# Side-chain replacements in a minibinder against heat shock protein 70

The target is heat shock protein 70 from *Diploscapter pachys*.

Target sequence: MPEAIGIDLGTTFSCVATIGPDGRPEAIANFDGSNTTPSVVAYSNNEILVGRSAVRSLTPPENVIYDSKRFIGRQFNDESVQNDMQSWPFKVIDIEGKPLVKLAHKDTNKELSAGEISAEVLKMMKMIAEKYFTKEVTKAVITVPANFDQRQRHATVEAAKLAGIEVIRLVNEPTAAAIAYGVYNEGMKNVLVYDFGGG

Starting binder sequence: MTKEERDKIITDTALSIVDEIIKNMNAKQLKEFDKELTIQMSKLADLSEDEDFVDQILLKQRAKVFKQYEKVKAYNEAMGLSDDQ

This is the structural model for those sequences.
């Protein structure tokens, strides 16, 4: 088992990957047998659904949350957030300048950050990897857009922390899949992590 | 034509068709349509080569139906109408 998994936390789909038996990056299939999982979270009465089950659930549309990557780390008054809100069925409100989702059900009447919603997707990626390895998996490399600023990067790391994932490194998306899962980068990450940990 | 251009045309067409279907529905009909839409599009996704694309269309269609539902509910409240009027 590698020391870290790779996670692509995408706007519409997420993927978790490892180094396959031939030494090449390999996507890990989710519980539906797919290599990708919709970045969708449905807050039903007594459960949180993630992925395809969330998309296809009869959960009221105002409690089916997606596109969290479009507003993670952003301000409520950002033009992109205000424009995107026109298409979303879920309610986004201004809490101290930050865009939070207000759930519309009395048993789930909560205000959630983009990071809290992304954490549910990341928990699913973690569970997919744990089933694959039959072991607890707590360390990941996570890909982000090259143009993410420090607030967006920090919010991504905080989302992973909420999911029980230690982010070893954030890697920019255009180069990340080939590099982060390759033998060379896996080896370099392991050396760096142990050197700092071993002091 | 690229895959992205074709997908956009199909998506926009699917959303326009939903707009036309729902424009005269009352609040009760919209809630029933939302449920039926979800069931039928899920079945379509299961039969599709690109399940993920169909699932993404469903999300957008449900959003559109819900936006219309909110407009109808606001109108009904202002006019003293029930969901089946």
């Amino acid at each position: 088992m590698p020391e870290a998994i790779g996670i692509d936390l995408g706007t519409t789909f997420s993927c978790v990957a490892t180094i396959g038996p031939d030494g090449r990056p390999e996507a890990i299939a989710n519980f539906d047998g797919s290599n990708t999982t919709p970045s969708v979270v449905a807050y039903s009465n007594n459960e949180i659904l993630v992925g395809r089950s969330a998309v296809r659930s009869l959960t009221p549309p105002e409690n089916v949350i997606y596109d969290s990557k479009r507003f993670i780390g952003r301000q409520f008054n950002d033009e992109s957030v205000q424009n995107d809100m026109q298409s979303w069925p879920f309610k986004v409100i201004d809490i101290e300048g930050k865009p939070l989702v207000k759930l519309a059900h009395k048993d789930t009447n909560k205000e959630l950050s983009a990071g809290e919603i992304s954490a549910e997707v990341l928990k699913m990626m973690k569970m997919i990897a744990e089933k694959y390895f039959t072991k607890e998996v707590t360390k990941a490399v996570i890909t982000v857009p090259a143009n993410f600023d420090q607030r967006q990067r920090h919010a991504t790391v905080e989302a992973a922390k909420l999911a029980g994932i230690e982010v070893i490194r954030l890697v920019n998306e255009p180069t990340a899949a080939a590099i982060a899962y390759g033998v060379y980068n896996e080896g370099m990450k392991n050396v760096l992590v142990y050197d700092f940990g071993g002091g | 034509m690229t895959k992205e251009e074709r997908d956009k045309i199909i998506t926009d067409t699917a959303l326009s068709i939903v707009d036309e279907i729902i424009k005269n529905m009352n609040a009760k009909q919209l809630k029933e349509f939302d449920k039926e839409l979800t069931i039928q599009m899920s079945k379509l996704a299961d039969l599709s080569e690109d399940e993920d694309f169909v699932d993404q269309i469903l999300l957008k269609q449900r959003a559109k139906v819900f936006k219309q539902y909110e407009k109808v509910k606001a109108y009904n409240e202002a006019m003293g109408l029930s969901d089946d009027q």

Every structure and every effect on binding described here comes from computation, not experiment.

## 1. Mutant p.Phe66Asn

It would seem that p.Phe66Asn leaves predicted affinity lower than that of the starting design, which remains the current lead. On binder helix 3, Phe66 rests against target Pro61, Glu62 and Pro89. Asparagine keeps these neighbours and adds a hydrogen bond to Glu62, but binder Glu70 now lies close to that same acidic residue. Charge repulsion, or the smaller packing surface of asparagine, may outweigh the new bond.

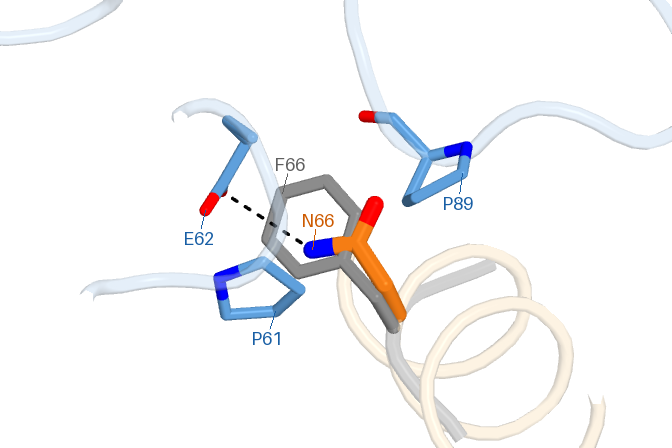
Close-up of p.Phe66Asn, with the old side chain in gray, the new one in orange, and target Pro61, Glu62 and Pro89 in blue. The close-ups each come from a single predicted structure, whose polar contacts are dashed; the text counts only contacts that most of the models share.

## 2. Mutant p.Leu47Ile/p.Phe66Gln

What p.Leu47Ile/p.Phe66Gln does to predicted binding is improve it, and this mutant becomes the current lead. Binder position 47, on helix 2, makes no lasting target contact with either side chain. Binder Gln66, like asparagine, lies against target Pro61, Glu62 and Pro89 and hydrogen-bonds to Glu62. This time, however, binder Glu70 gains a salt bridge to target Lys91, while binder Thr38 loses contact with target Arg56. The longer amide may reach its partner with better geometry, although the effects of the two replacements cannot be separated.

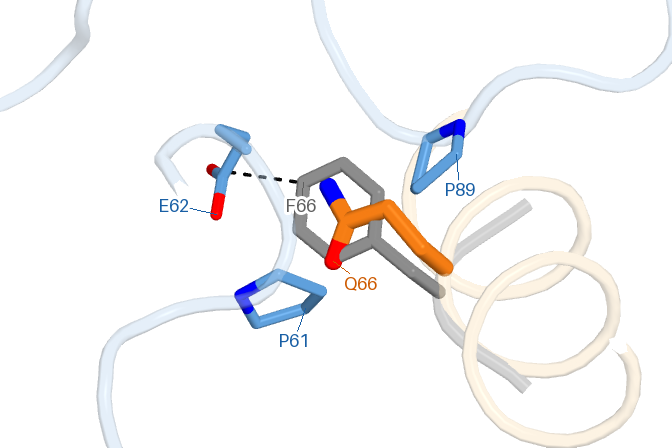
The p.Phe66Gln replacement beside target Pro61, Glu62 and Pro89.

## 3. Mutant p.Phe53Leu

Following p.Phe53Leu, modelled binding is enhanced, and the replacement is carried forward. Neither phenylalanine nor leucine at this position on binder helix 3 touches the target consistently, so the contacts do not explain the gain.

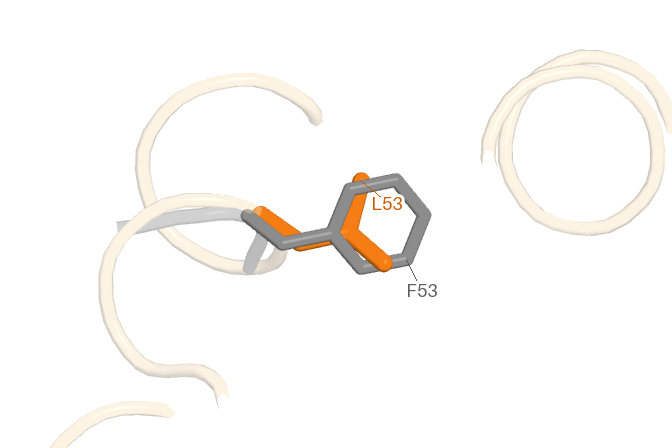
The p.Phe53Leu replacement, with no target residue near enough to be drawn.

## 4. Mutant p.Asp52Glu/p.Ala63Ile/p.Gln66Arg

Following p.Asp52Glu/p.Ala63Ile/p.Gln66Arg, the complex is predicted to be far less stable, and the current lead stands. Along binder helix 3, Asp52 originally meets target Phe13, Ala63 meets target Pro89, and Gln66 lies against target Pro61, Glu62 and Pro89. The mutant cannot be placed reliably on the target, so its contacts are unknown. All three side chains grow and could crowd a closely fitting helix face, but none can be singled out.

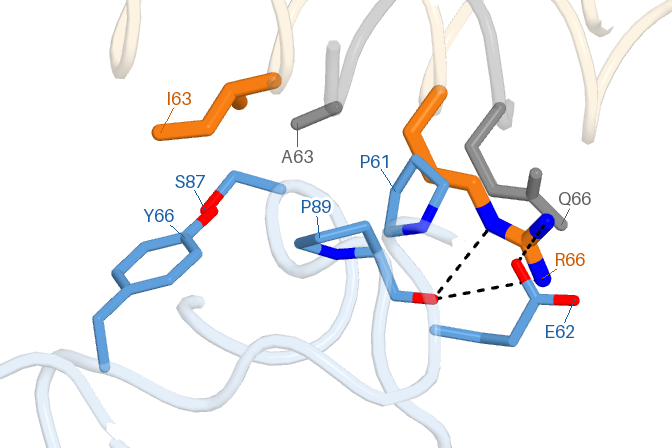
The p.Ala63Ile/p.Gln66Arg replacements with target Pro61, Glu62, Tyr66, Ser87 and Pro89.

## 5. Mutant p.Thr38Asp/p.Ile39Val/p.Asp46Ser

The p.Thr38Asp/p.Ile39Val/p.Asp46Ser mutant is expected to bind much less strongly and is set aside. In helix 2 of the current lead, Thr38 rests on target Leu58, Ile39 grazes the same residue, and Asp46 forms a salt bridge with target Arg56. No dependable arrangement emerges for the mutant complex. Plausibly, serine cannot replace the charge pairing, and a new carboxylate is poorly suited to the neighbourhood of a leucine.

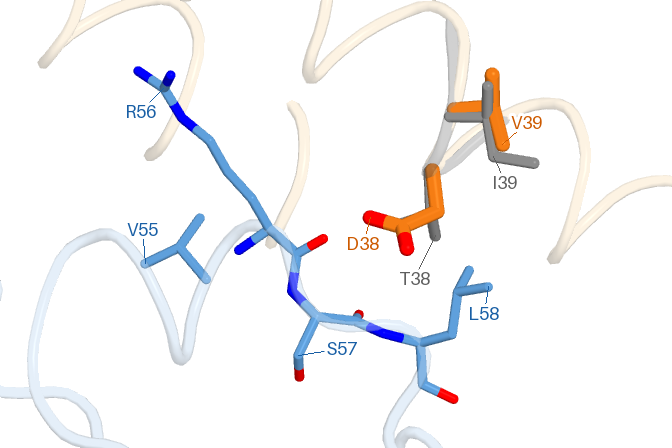
The p.Thr38Asp/p.Ile39Val replacements, overlaid on the earlier design's pose, near target Arg56 and Leu58.

## 6. Mutant p.Asp46Leu/p.Asp55Gln

It would seem that p.Asp46Leu/p.Asp55Gln leaves computed affinity far lower, so neither replacement is kept. Binder Asp46 pairs with target Arg56, while binder Asp55, on helix 3, pairs with target Arg52 and Arg56 and touches target Val55. Leucine and glutamine are both uncharged, which suggests that these arginines lose needed countercharge. The mutant's placement is too uncertain to show new contacts.

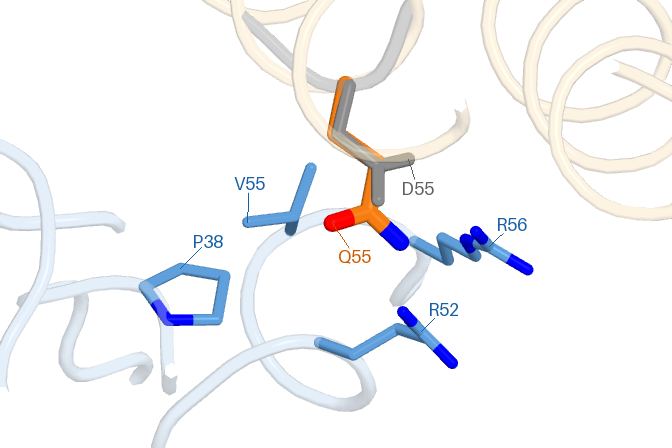
The p.Asp55Gln replacement, overlaid on the earlier design's pose, with target Pro38, Arg52, Val55 and Arg56.

## 7. Mutant p.Glu51Lys/p.Arg62Met

Relative to the current lead, p.Glu51Lys/p.Arg62Met sharply reduces predicted binding and is discarded. On binder helix 3, Glu51 forms salt bridges with target Arg52 and Arg56. Binder Arg62 hydrogen-bonds to the backbone of target Ser57 and Thr59 and leans on target Pro61. The model settles on no clear binding mode for the mutant. Lysine would bring positive charge to a basic patch, and methionine cannot donate arginine's hydrogen bonds, so either could be responsible.

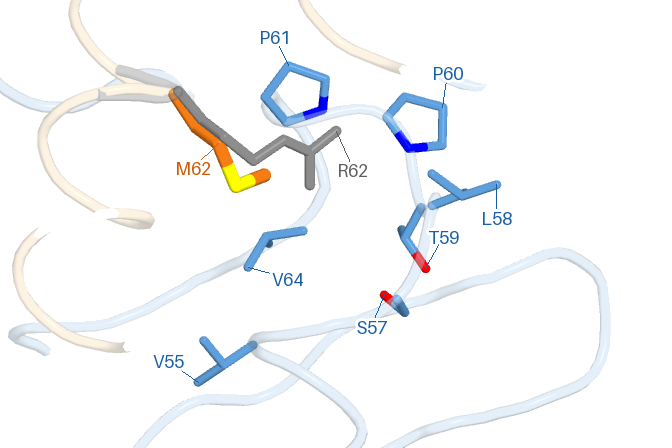
The p.Arg62Met replacement, superimposed on the earlier design's pose, near target Ser57, Thr59 and Pro61.

## 8. Mutant p.Ala45Leu/p.Asp46Gln/p.Arg62Phe

Following p.Ala45Leu/p.Asp46Gln/p.Arg62Phe, computed binding is greatly reduced, and the current lead is unchanged. Binder Ala45, on helix 2, only brushes target Arg56, the salt-bridge partner of binder Asp46. Glutamine removes that acidic charge, and phenylalanine lacks the donors with which binder Arg62 holds the target backbone. Losing these polar interactions is a reasonable explanation, but there is no trustworthy mutant complex, and the added bulk of leucine may also matter.

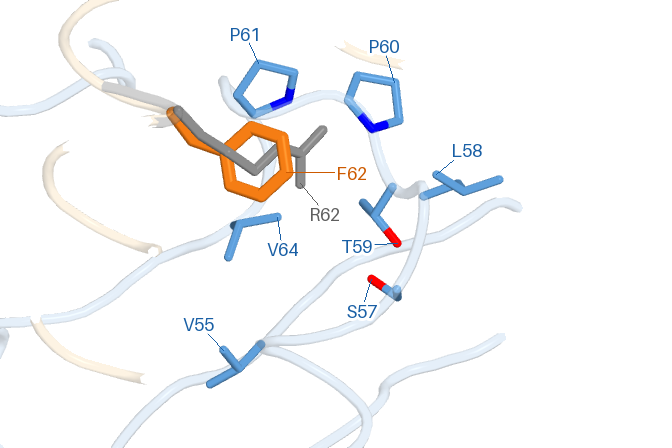
The p.Arg62Phe replacement, superimposed on the earlier design's pose, beside the target loop from Ser57 to Pro61.

## 9. Mutant p.Asp55Gly

Following p.Asp55Gly, the modelled complex is far less stable, and the aspartate is retained. Glycine has no side chain with which to pair with target Arg52 and Arg56 or to cover target Val55, and the binder no longer adopts a well-defined position. This single replacement shows that binder position 55 matters in its own right. Because glycine also tends to destabilise helices, the cost may extend beyond lost charge.

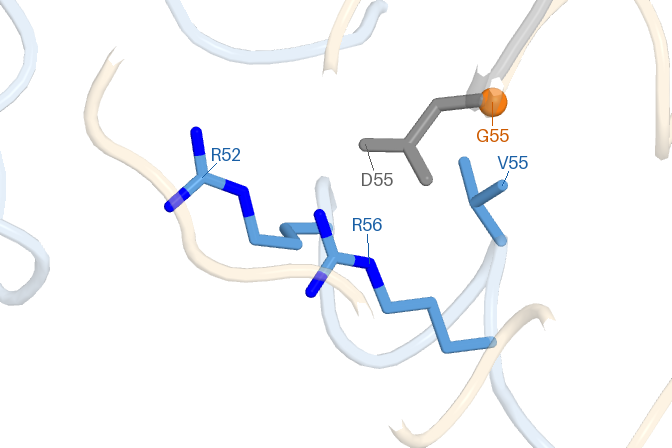
The p.Asp55Gly replacement, overlaid on the earlier design's pose, with target Arg52, Val55 and Arg56.

## 10. Mutant p.Ala45Trp/p.Asp46Glu

The p.Ala45Trp/p.Asp46Glu mutant is predicted to bind much less strongly and is not adopted. Binder Trp45 lies against target Arg56, which alanine scarcely reaches, but binder Glu46 loses the aspartate's salt bridge to that arginine and finds no lasting partner. Keeping the negative charge is therefore not enough here. Glutamate may have unsuitable geometry, or the bulky indole may displace it.

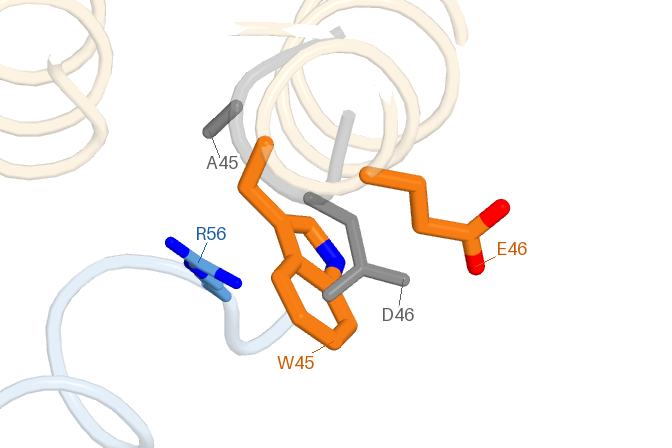
The p.Ala45Trp/p.Asp46Glu replacements beside target Arg56.

## 11. Mutant p.Ser16Asp

It would seem that p.Ser16Asp leaves predicted affinity higher, and this mutant becomes the current lead. Position 16, on binder helix 1, has no persistent target contact before or after the replacement. An effect on overall charge or on the binder's fold is conceivable, but the contacts offer no explanation.

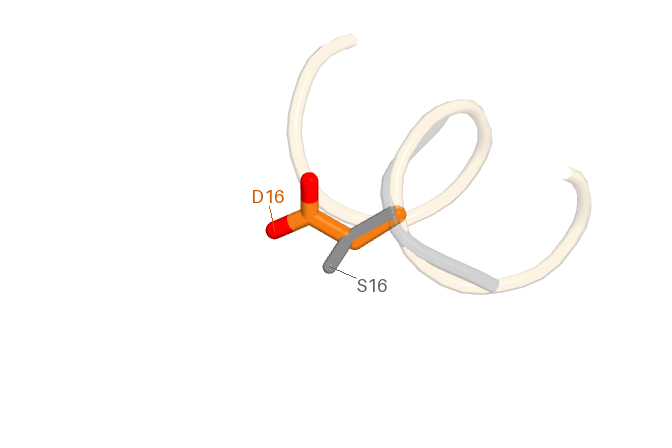
The p.Ser16Asp replacement, with no target residue close enough to appear.

## 12. Mutant p.Ile21Thr/p.Gln56Met/p.Lys64Arg

What p.Ile21Thr/p.Gln56Met/p.Lys64Arg does to modelled binding is improve it, and all three replacements enter the current lead. Binder positions 21, on helix 1, and 64, on helix 3, remain without stable target contacts. Binder Met56 sits against target Thr12 and Phe13, as glutamine does. Its flexible, nonpolar side chain may suit the aromatic ring better, although its contribution is not isolated. The gain comes despite the loss of the salt bridge between binder Asp55 and target Arg52.

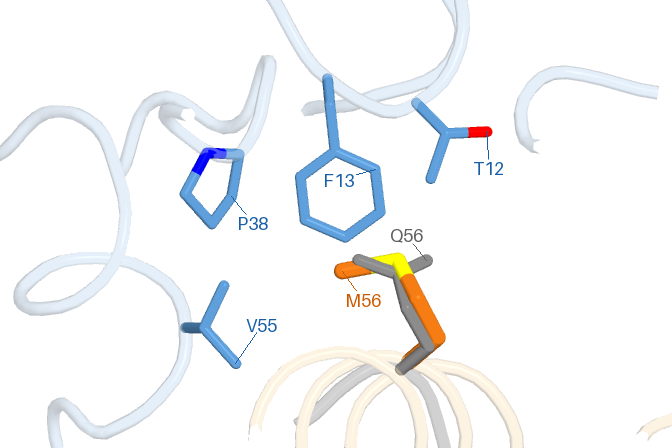
The p.Gln56Met replacement with target Thr12, Phe13, Pro38 and Val55.

## 13. Mutant p.Glu51Tyr/p.Met56Glu/p.Leu58Val

Following p.Glu51Tyr/p.Met56Glu/p.Leu58Val, predicted binding is severely reduced, and the mutant is dropped. On binder helix 3, Tyr51 touches target Arg52 but gives up glutamate's salt bridges to target Arg52 and Arg56. Binder Glu56 still meets target Thr12 and Phe13, now placing a charge against the ring. Binder Val58 hardly reaches target Val55, on which leucine rests, and binder Lys67 loses contact with target Ser87. Poorer charge pairing and looser packing may both contribute.

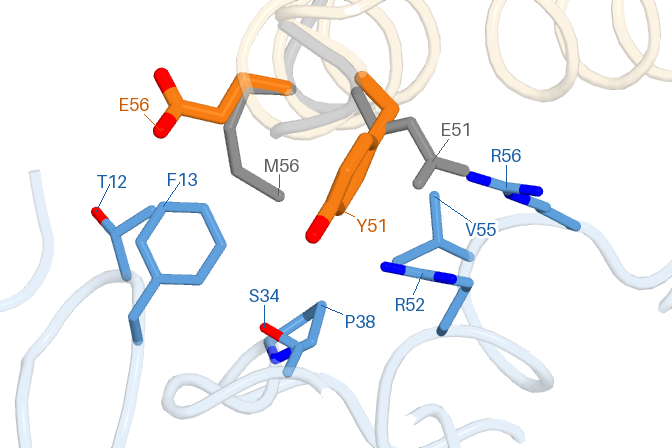
The p.Glu51Tyr/p.Met56Glu replacements near target Thr12, Phe13, Arg52 and Arg56.

## 14. Mutant p.Thr38Asn/p.Ala63Leu/p.Lys67Ser

Following p.Thr38Asn/p.Ala63Leu/p.Lys67Ser, the complex is computed to be far less stable, so the current lead is kept. In that lead, binder Thr38 contacts target Arg56 and Leu58, and binder Ala63 contacts target Pro89. Binder Lys67 lies along target Ser87 and hydrogen-bonds to the backbone of target Met85 and Trp88. The mutant's orientation is unresolved. Serine is probably too short to reach that backbone, and leucine may be too large beside the proline, while a cost from asparagine cannot be excluded.

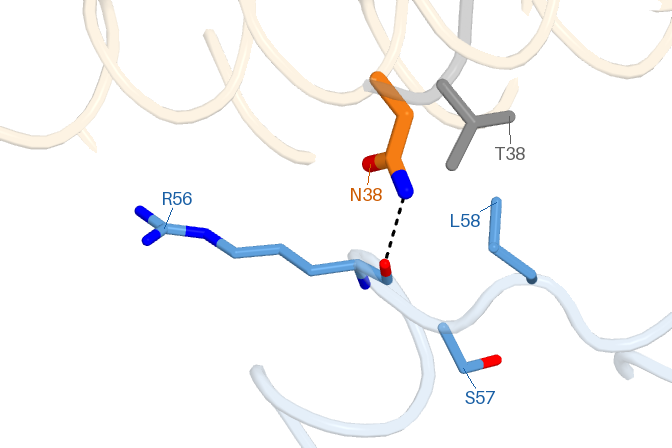
The p.Thr38Asn replacement with target Arg56, Ser57 and Leu58.

## 15. Mutant p.Glu4Met/p.Glu51Arg/p.Gln66Arg

The p.Glu4Met/p.Glu51Arg/p.Gln66Arg mutant is expected to bind less strongly and is not carried forward. Position 4, on binder helix 1, has no regular target partner in either form. Binder Arg66 stays against target Pro61, Glu62 and Pro89, exchanging the hydrogen bond to Glu62 for a salt bridge. Binder Arg51 touches target Arg52, but puts positive charge beside target Arg52 and Arg56, where glutamate forms salt bridges. Binder Leu58 also loses contact with target Val55. Repulsion at the arginine patch plausibly outweighs any benefit from the new ion pair.

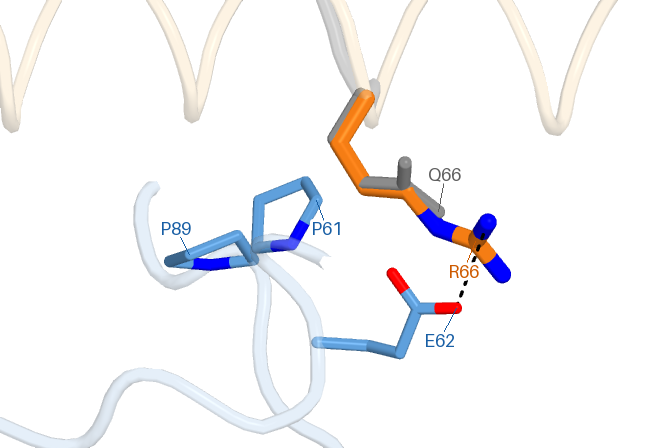
The p.Gln66Arg replacement beside target Pro61, Glu62 and Pro89.

## 16. Mutant p.Asp52Phe

It would seem that p.Asp52Phe leaves predicted affinity far lower, and the current lead stands. Binder Asp52 touches target Phe13 and hydrogen-bonds to target Thr36. Phenylalanine forfeits that bond and spreads over target Thr12, Phe13 and Pro38. Meanwhile, binder Met56 loses target Thr12 and Phe13, and binder Leu58 loses target Val55. The ring appears to gain its contacts by displacing its neighbours on helix 3.

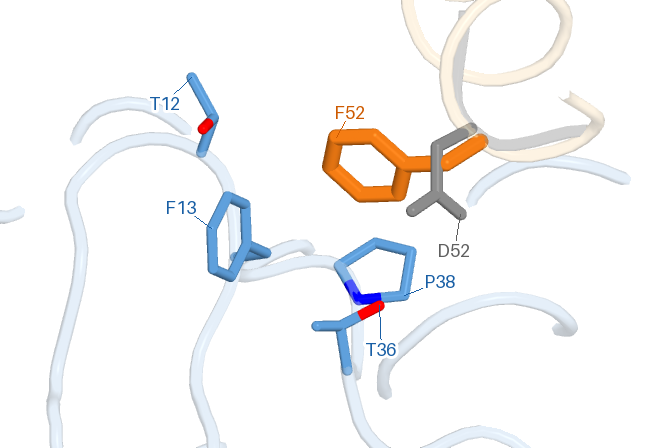
The p.Asp52Phe replacement with target Thr12, Phe13, Thr36 and Pro38.

## The final design and what the predictions favour

The best design is mutant 12, which carries p.Ser16Asp/p.Ile21Thr/p.Leu47Ile/p.Phe53Leu/p.Gln56Met/p.Lys64Arg/p.Phe66Gln and is predicted to bind far better than the starting design.

Final binder sequence: MTKEERDKIITDTALDIVDETIKNMNAKQLKEFDKELTIQMSKLADISEDEDLVDMILLKQRARVQKQYEKVKAYNEAMGLSDDQ

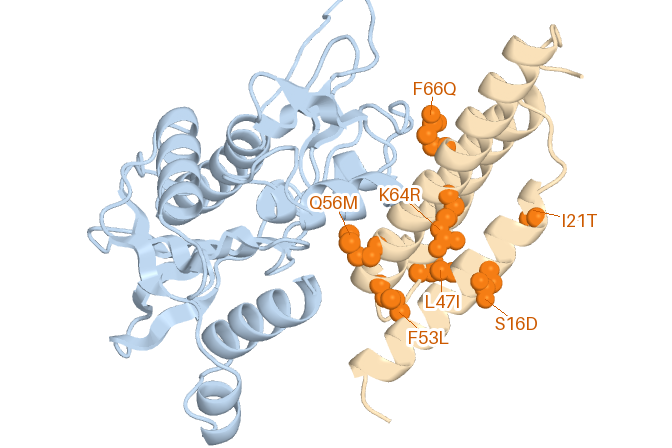
The whole final complex, with the target in pale blue, the binder in pale orange, and side chains that differ from the start as orange spheres.

The predictions favour an interface carried by binder helix 3, supported by Thr38, Ser42 and Asp46 on helix 2. The target's Arg52 and Arg56 call for acidic partners, supplied by binder Asp46, Glu51 and Asp55. Every mutant that alters one of these fares worse, although only Asp55 is tested alone.

Beside this charged patch, the favoured design uses nonpolar side chains: binder Met56 against target Thr12 and Phe13, binder Leu58 against target Val55, and the unvaried binder Leu59 against target Val40, Val55 and Tyr66. Compact residues appear preferable at binder Asp52, which bonds to target Thr36, and binder Ala63, which faces target Pro89.

Along the target's loops, the predictions favour long hydrogen-bond donors, with binder Arg62 and Lys67 reaching the backbone and binder Gln66 reaching target Glu62. Binder Glu70 complements target Lys91. Binder Asp16 and Leu53 also help, for reasons the contacts do not reveal.

The predictions argue against neutral or positive residues in place of the acids facing the target's arginines, against removing the donors at binder positions 62 and 67, and against asparagine at binder position 66. They also disfavour added bulk at binder position 52 and, on the weaker evidence of combined replacements, at positions 45 and 63.